# Tuning a minibinder against a Rhizophagus ubiquitin-like domain-containing protein

Target sequence: MTEITLNCLIVPIGKLMNIPCIKVMQSITFYKASTYRELETVIQSRLGVPFNKIPLKFCIIQAESGIEKEMDGYDTFDEIFTSTEEPKAEHFHITVYPQSE

Starting binder sequence: MSRSSRKARRALDKRMERVEGLLSSDDSSESSQKGAFDMFADILSDFDDDDSDVKQARRYLRFIRRQARKNPARLRTFLRALARWLEEILSR

A model of the two together, with the target as the first chain:
């Protein structure tokens, strides 16, 4: 089983406006076969009440450009992170937003 | 517009556009990106210190600036997040 560690930056806008600063940076380790729904569940749990039920949207941060691309076209991390593009530990890989109202 | 006049809002919007341009440029320097934190601080200085959203904005700015200093590889992403956050505050 192959694991991947994702460094996520939560953008505190909308319903996430008042999350504590320390929680905006989340490092989460998953199996590559995991889904982004599992990512949502983990982040919601780490944010805790009252933020734990807020629907989330995710963007992939492309390593060299820093350009964000929405994840909603992918089901698993295997589809997102191919063998030719290893995530670097010093970078953010995902930005997290509240789902639009 | 409870927080600014029309003229002050236009000056603010121009500052935000300059930051977005810097973030869109492939060749922006680390020094220029770090200067963007000063631009954000200047923008926030025009708002009421007692506003809870402004207080929170200042806390995030200090926190993110500290984190970016520790890990410059994350600087562009931090700046992009701050810009989106500030736009949210300014639209209220």
């Amino acid at each position: 089983m192959t694991e991947i560690t994702l460094n996520c930056l939560i953008v505190p806008i909308g319903k996430l406006m008042n999350i504590p600063c320390i929680k905006v940076m989340q490092s989460i380790t998953f199996y590559k076969a995991s889904t982004y729904r599992e990512l949502e569940t983990v982040i919601q749990s780490r944010l805790g009440v009252p933020f734990n039920k807020i629907p989330l949207k995710f963007c992939i941060i492309q390593a060299e450009s820093g350009i964000e691309k929405e994840m909603d076209g992918y089901d698993t991390f295997d589809e997102i992170f191919t063998s030719t593009e290893e995530p670097k530990a010093e970078h953010f890989h995902i930005t997290v937003y509240p789902q639009s109202e | 517009m409870s927080r600014s006049s029309r003229k002050a809002r236009r000056a603010l919007d121009k500052r935000m556009e300059r930051v977005e341009g810097l973030l869109s440029s492939d060749d922006s320097s680390e020094s220029s990106q770090k200067g963007a934190f000063d631009m954000f601080a200047d923008i926030l200085s025009d708002f009421d210190d007692d506003d809870s959203d402004v207080k929170q904005a200042r806390r995030y700015l200090r926190f993110i600036r500290r984190q970016a200093r520790k890990n410059p590889a994350r600087l562009r992403t931090f700046l992009r997040a701050l810009a989106r956050w500030l736009e949210e505050i300014l639209s209220r």

The site on the target, a ubiquitin-like domain-containing protein from Rhizophagus, had a nonpolar middle around Leu9, Val11, Cys21, Val24 and Met25. It was flanked by a loop from Pro12 to Ile19, another from Ala89 to Phe92, and a polar edge at Glu68 and Tyr97. The 92-residue binder met it mainly with helices 3 and 4.

All structures and binding effects here were computed, and none was measured. Replaced residues always belonged to the binder, and the residues they touched to the target.

## Around the target's Glu90 loop

Round 1 changed alanine 73 to isoleucine and arginine 74 to glutamate, both in helix 4. Ala73 had rested on the target's Glu90, while Arg74 had hydrogen-bonded to that residue's backbone and lain against His91 and Phe92. What the pair did to predicted binding was weaken it greatly. Ile73 met Phe92 and Glu74 made a backbone-to-backbone bond with Glu90, but the binder's Asn71 lost its own bond there. Placing a negative charge beside Glu90 may have caused repulsion.

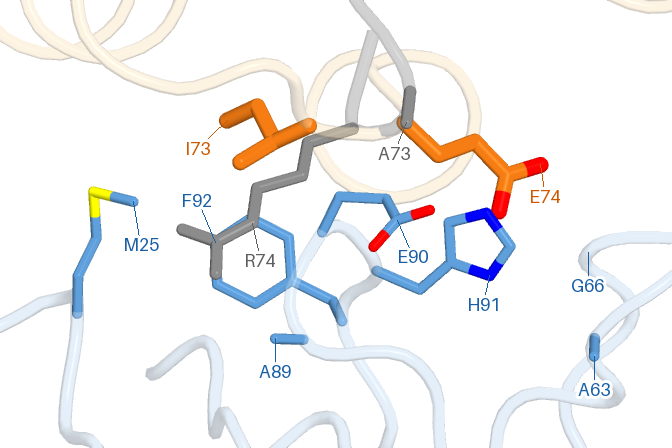
Arginine 74 to glutamate and alanine 73 to isoleucine near Glu90, His91 and Phe92, with old side chains gray, new ones orange and target residues blue. Each close-up shows one of several predicted models, with close polar atoms joined by dashes; the text counts only contacts that most of the models share.

Round 2, again from the starting design, changed arginine 74 to leucine, phenylalanine 78 to leucine and arginine 92 to phenylalanine. Arg74 had held the Glu90 loop, Phe78 in helix 4 had covered the target's Leu9, Met25 and Phe92, and the terminal Arg92 had grazed Met17. The variant behaved in the model as a severely compromised binder. It found no reliable placement, so the cause remained unclear.

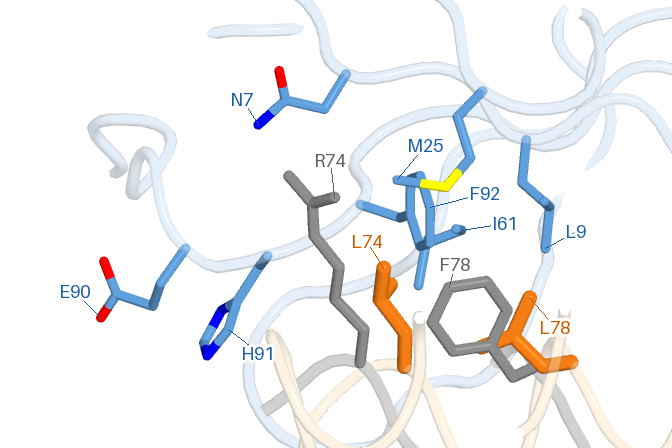
Arginine 74 to leucine and phenylalanine 78 to leucine, overlaid on the earlier pose near target Leu9, Met25 and Phe92.

Round 3 changed asparagine 71 to isoleucine and glutamate 88 to proline. Asn71, in the loop before helix 4, had bonded to the Glu90 backbone, and Glu88 had leaned on Ile13. On this prediction, the pair would make binding much weaker. No dependable complex emerged. Isoleucine cannot form side-chain hydrogen bonds and proline tends to disrupt helices, so either could have contributed.

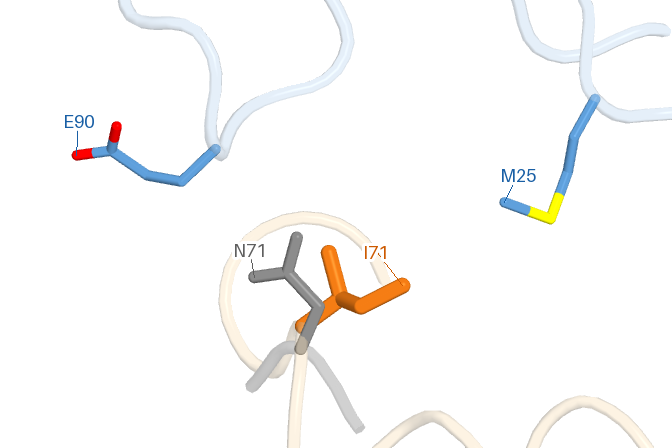
Asparagine 71 to isoleucine, overlaid on the earlier pose near target Met25 and Glu90.

## Helix 3 and the edges of the site

Round 4 changed tyrosine 60 to alanine, arginine 74 to asparagine and isoleucine 89 to valine. Tyr60 in helix 3 had nestled against the target's Pro12, Cys21 and Val24 and bonded to the Ile19 backbone. Arg74 had held the Glu90 loop, and Ile89 had lacked a steady partner. With these in place, predicted binding was far weaker than for the running best. The binder's position was uncertain, but removing the ring plausibly left nonpolar surface uncovered.

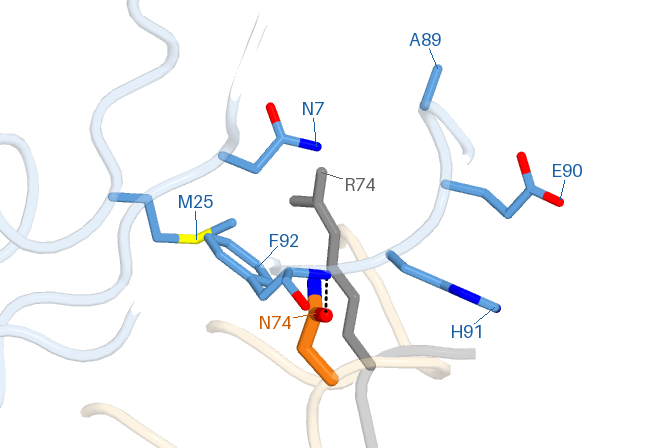
Arginine 74 to asparagine near target Glu90, His91 and Phe92.

Round 5 changed tyrosine 60 to glutamate and glutamate 88 to asparagine, at positions that had touched the Pro12 patch and Ile13 respectively. The predicted effect on binding was strongly detrimental. No trustworthy arrangement was found. Burying a charge is costly, so glutamate probably suited that nonpolar patch poorly, though Asn88 may have shared the blame.

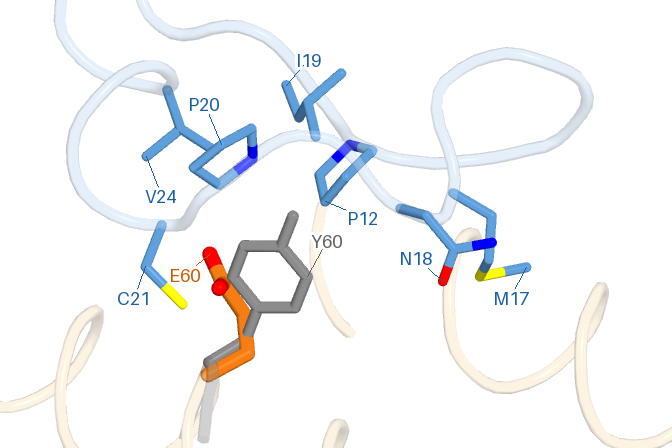
Tyrosine 60 to glutamate, overlaid on the earlier pose near target Pro12, Cys21 and Val24.

Round 6 changed glutamine 67 to asparagine in helix 3 and arginine 76 to glutamine in helix 4. Gln67 had lain on Met25, while Arg76 had made no lasting contact. What these replacements did to computed binding was weaken it. Asn67 still reached Met25, Gln76 brushed Ser65, and the binder's Ala73 and Thr77 picked up His91 and Ile61 respectively. These contacts did not explain the decline.

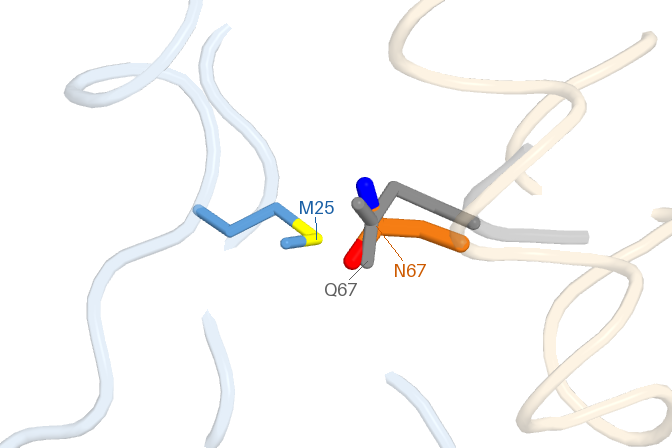
Glutamine 67 to asparagine beside target Met25.

Round 7 changed arginine 74 to glutamine, arginine 80 to lysine and alanine 81 to glutamate, all in helix 4. Arg74 had held the Glu90 loop, Arg80 had skimmed Gly66, and Ala81 had sat on Val11. The variant behaved as a much poorer binder in the prediction. It could not be placed with confidence, perhaps because Glu81 brought a charge to the nonpolar middle.

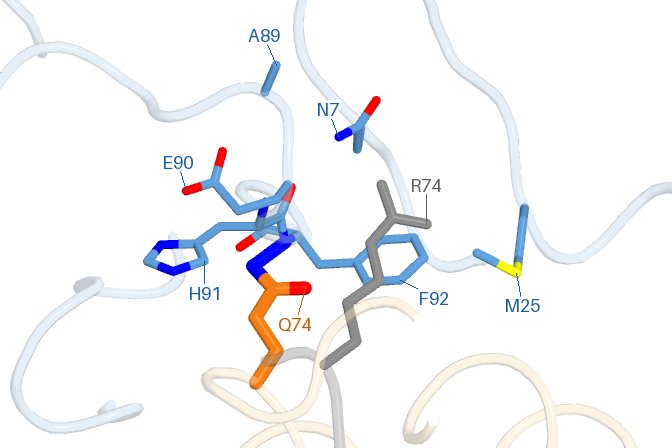
Arginine 74 to glutamine near target Glu90, His91 and Phe92.

Round 8 changed arginine 65 to alanine and arginine 92 to glutamine. Arg65 in helix 3 had lacked a regular partner, and Arg92 had only grazed Met17. On this prediction, the pair would make binding far weaker. Neither new residue held the target, and the binder's Asn71 gained packing against Glu90, so the contacts offered no explanation.

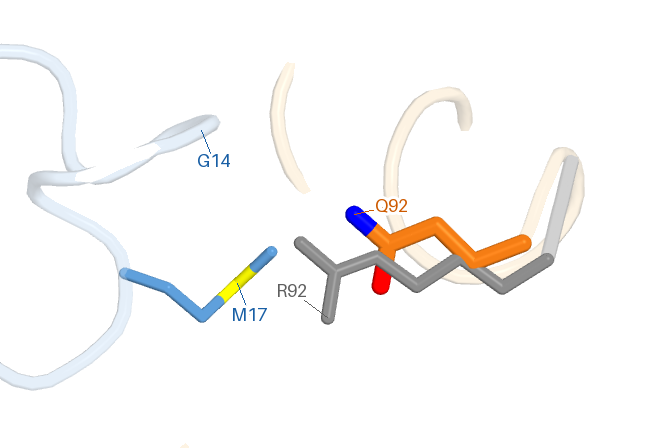
Arginine 92 to glutamine near target Gly14 and Met17.

## The target's Ile13 loop and nonpolar middle

Round 9 changed serine 45 to aspartate, phenylalanine 78 to leucine and glutamate 88 to tyrosine. Ser45 in helix 2 had made no steady contact, Phe78 had covered Leu9, Met25 and Phe92, and Glu88 had touched Ile13. With these in place, modelled binding was stronger, and the variant became the running best.

Tyr88 spread across Ile13, Gly14 and Met17, Leu78 kept Leu9 and Phe92, and Asp45 stayed unengaged. The binder's Ala81 gained Leu9, while its Gln56 lost a bond to the Ile19 backbone. A broad ring covering the loop was a plausible source of the gain, although no replacement was tested alone.

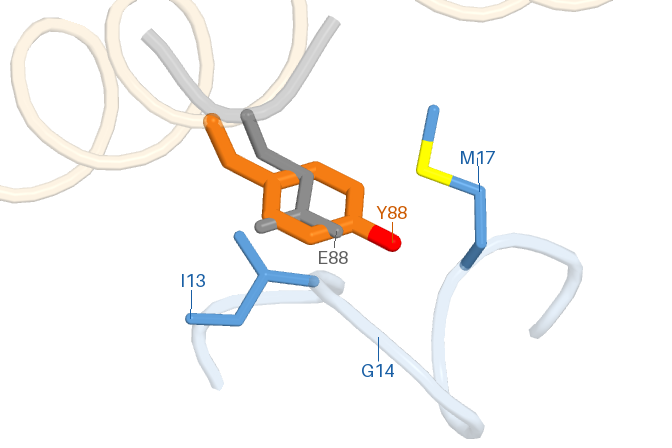
Glutamate 88 to tyrosine near target Ile13, Gly14 and Met17.

Round 10 changed alanine 8 to glutamate and tryptophan 85 to valine. Ala8 in helix 1 had been outside the interface. Trp85 in helix 4 had covered Pro12, Ile13 and Met17 and bonded to the Pro12 backbone. The computed effect on binding was favorable, and both replacements were carried forward.

Val85 retained Pro12 and Ile13, and Glu8 found no partner. The binder's Gln56 reached Met17 and regained its Ile19 bond, although Arg84 lost its salt bridge to the target's Glu68 and Ile89 left Met17. The smaller valine may have let helix 3 settle against the loop.

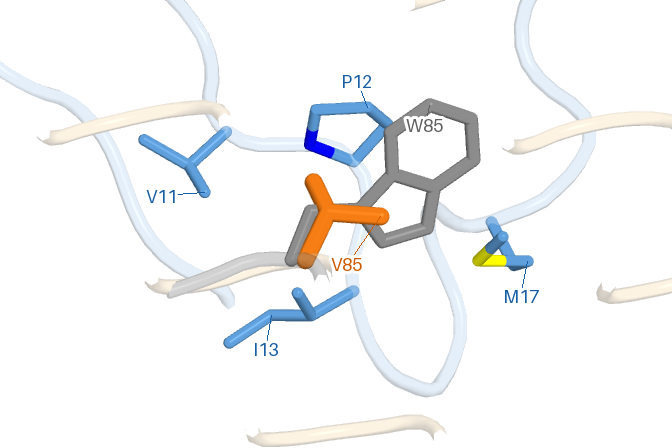
Tryptophan 85 to valine near target Pro12, Ile13 and Met17.

Round 11 changed leucine 78 to isoleucine, alanine 81 to phenylalanine and tyrosine 88 to histidine. Leu78 had touched Leu9 and Phe92, Ala81 had touched Leu9, and Tyr88 had covered the Ile13 loop. What they did to predicted binding was leave it about as it was, and none was kept. Phe81 reached Leu9, Val11, Pro12 and Val24, but Ile78 lost Leu9. His88 held Ile13 and bonded to the Gly14 backbone while losing Met17. Gains and losses may have cancelled.

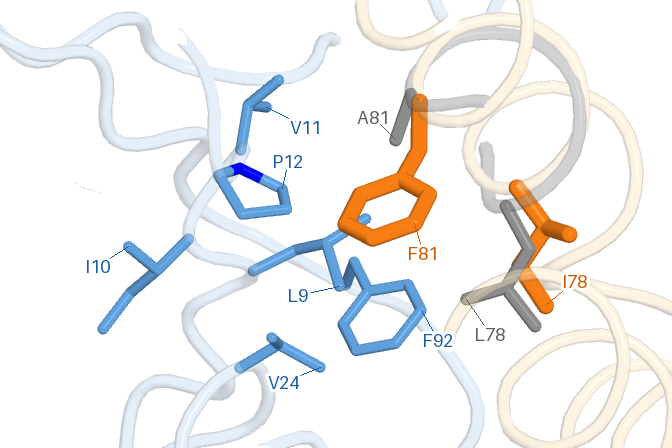
Alanine 81 to phenylalanine and leucine 78 to isoleucine near target Leu9, Val11, Val24 and Phe92.

Round 12 changed phenylalanine 63 to tyrosine and tyrosine 88 to phenylalanine. Phe63 in helix 3 had lain across Cys21, Ile22, Val24 and Met25, and Tyr88 across Ile13, Gly14 and Met17. The variant behaved in the model as roughly equivalent to the running best, which was retained. Tyr63 gave up only Met25, and Phe88 kept the same partners, suggesting that the ring at 88 mattered more than its hydroxyl.

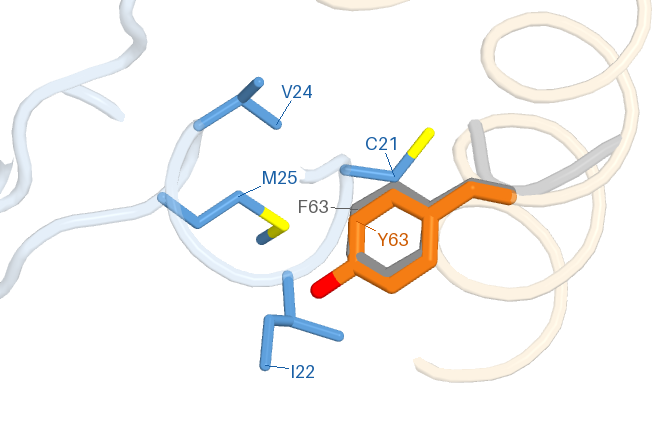
Phenylalanine 63 to tyrosine near target Cys21, Ile22, Val24 and Met25.

Round 13 changed arginine 59 to leucine and tyrosine 88 to arginine. Arg59 in helix 3 had brushed Cys21, and Tyr88 had covered the Ile13 loop. On this prediction, the pair would make binding much weaker. The complex was poorly defined, possibly because a flexible, charged chain could not stand in for a flat ring.

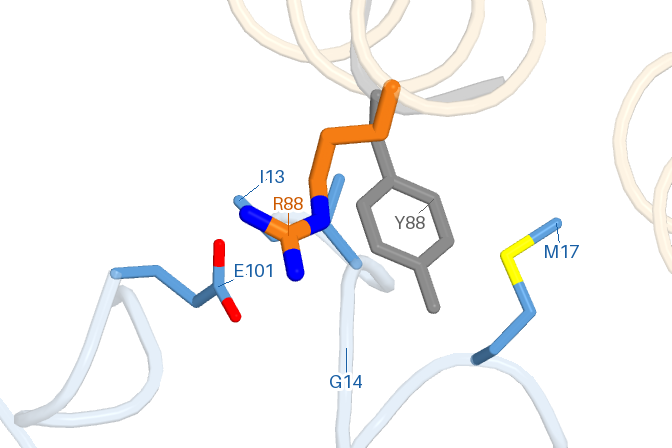
Tyrosine 88 to arginine, overlaid on the earlier pose near target Ile13, Gly14 and Met17.

Round 14 changed leucine 78 to tyrosine and tyrosine 88 to asparagine. Leu78 had rested on Leu9 and Phe92, and Tyr88 on the Ile13 loop. With both in place, expected binding was far weaker than for the running best. The binder shifted: Tyr78 hydrogen-bonded to Glu68 and Tyr97, Asn88 landed on Cys21, and Ala81 left Leu9. The new polar bonds apparently did not repay the lost nonpolar packing.

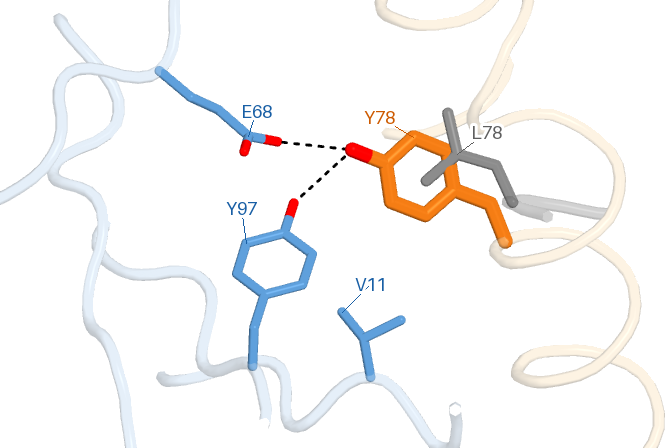
Leucine 78 to tyrosine near target Val11, Glu68 and Tyr97, with the old binder overlaid on the new pose.

## The target's Cys21 helix and flanking loops

Round 15 changed phenylalanine 63 to leucine and arginine 74 to methionine. Phe63 had covered the Cys21 helix, while Arg74 had bonded to the Glu90 backbone and touched Phe92. The predicted effect on binding was about neutral, and the running best stood.

Leu63 kept only Cys21, and Met74 lay on His91 and Phe92. The binder's Arg59, Tyr60 and Gln67 gained contacts, while its Ala73, Thr77 and Leu78 lost some. Arginine's hydrogen bond thus seemed dispensable here, perhaps because another long side chain covered the loop.

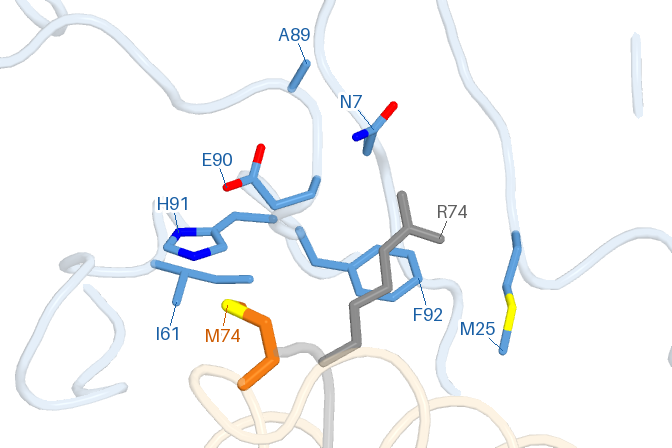
Arginine 74 to methionine near target Glu90, His91 and Phe92.

Round 16 changed serine 24 to asparagine and tyrosine 60 to phenylalanine. Ser24 in helix 1 had made no steady contact, and Tyr60 by then touched the target's Pro12 and Val24 without its earlier hydrogen bond. What the pair did to predicted binding was strengthen it, giving a new running best.

Phe60 sat on Pro12 and Cys21, and Asn24 remained unengaged. The binder's Arg74 added a bond to the Ala89 backbone, Ala81 moved from Leu9 to Val11, and Ile89 regained Met17. Shedding a hydroxyl with no target partner may have improved the nonpolar fit, though Asn24 could also have contributed.

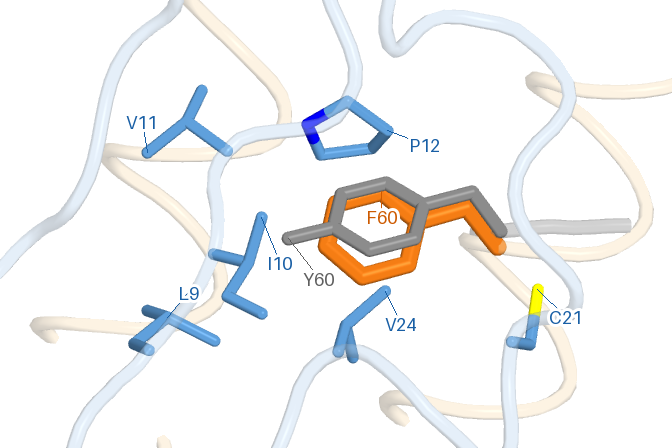
Tyrosine 60 to phenylalanine near target Pro12, Cys21 and Val24.

Round 17 changed aspartate 53 to phenylalanine and arginine 80 to glycine. Asp53 in helix 3 had touched Met17, and Arg80 had bonded to the Gly66 backbone. The variant behaved computationally as a badly compromised binder. Phe53 spread over Pro12, Ile13, Gly14 and Met17, but Gly80 held nothing and the binder's Arg84 left Val11. The lost bond and glycine's tendency to loosen helices may have outweighed the added packing.

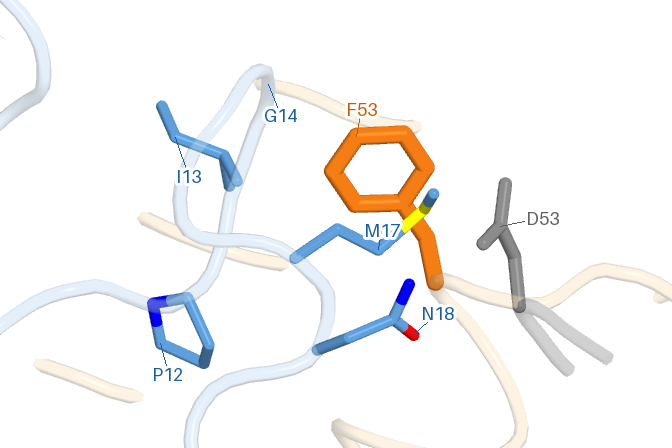
Aspartate 53 to phenylalanine near target Pro12, Ile13, Gly14 and Met17.

Round 18 changed asparagine 71 to proline, arginine 74 to histidine and arginine 80 to glutamine. All had bonded to the target's backbone: Asn71 at Glu90, Arg74 at Ala89 and Glu90, and Arg80 at Gly66. On this prediction, the replacements would make binding weaker. Pro71 rested on Glu90, while His74 and Gln80 only skimmed the surface. Losing those bonds together was a likely cause.

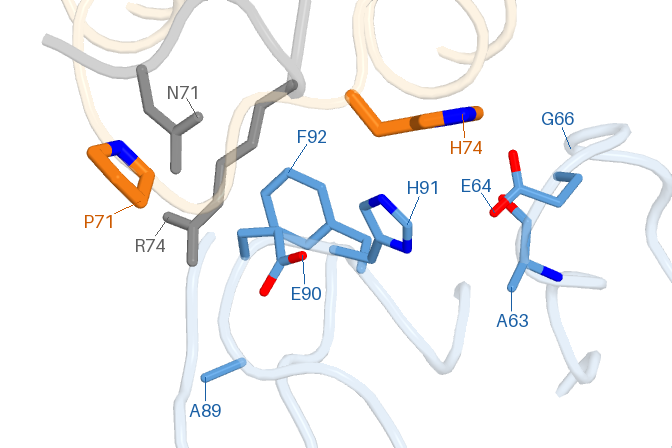
Arginine 74 to histidine and asparagine 71 to proline near target Ala89, Glu90 and Phe92.

## The whole interface

The best design came from round 16 and was predicted to bind far better than the start. It carried Glu8, Asn24, Asp45, Phe60, Leu78, Val85 and Tyr88.

Final sequence: MSRSSRKERRALDKRMERVEGLLNSDDSSESSQKGAFDMFADILDDFDDDDSDVKQARRFLRFIRRQARKNPARLRTLLRALARVLEYILSR

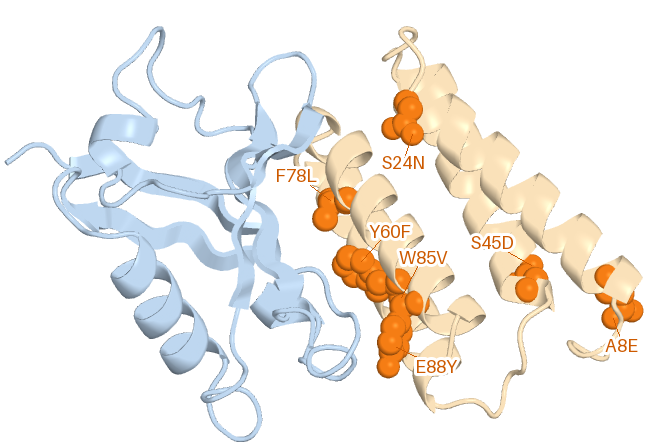
The final complex, with the target pale blue, the binder pale orange and side chains that differ from the start as orange spheres.

The predictions favored a nonpolar binder face, with phenylalanine at 60 against the target's Pro12 and Cys21, an aromatic residue or leucine at 63 on the Cys21 helix, and a nonpolar side chain such as leucine at 78 by Leu9 and Phe92. On the Ile13 loop, valine sufficed at 85, alongside a ring at 88. Around the rim, the favored design bonded to the target's backbone through Gln56, Asn71, Arg74 and Arg80, and paired Arg84 with the target's Glu68. Methionine was also tolerated at 74.

The predictions disfavored variants with glutamate at 60, 74 or 81, alanine at 60, tyrosine at 78, arginine or asparagine at 88, or proline or glycine within helix 4. Because replacements always came in groups, each of these preferences remained an inference.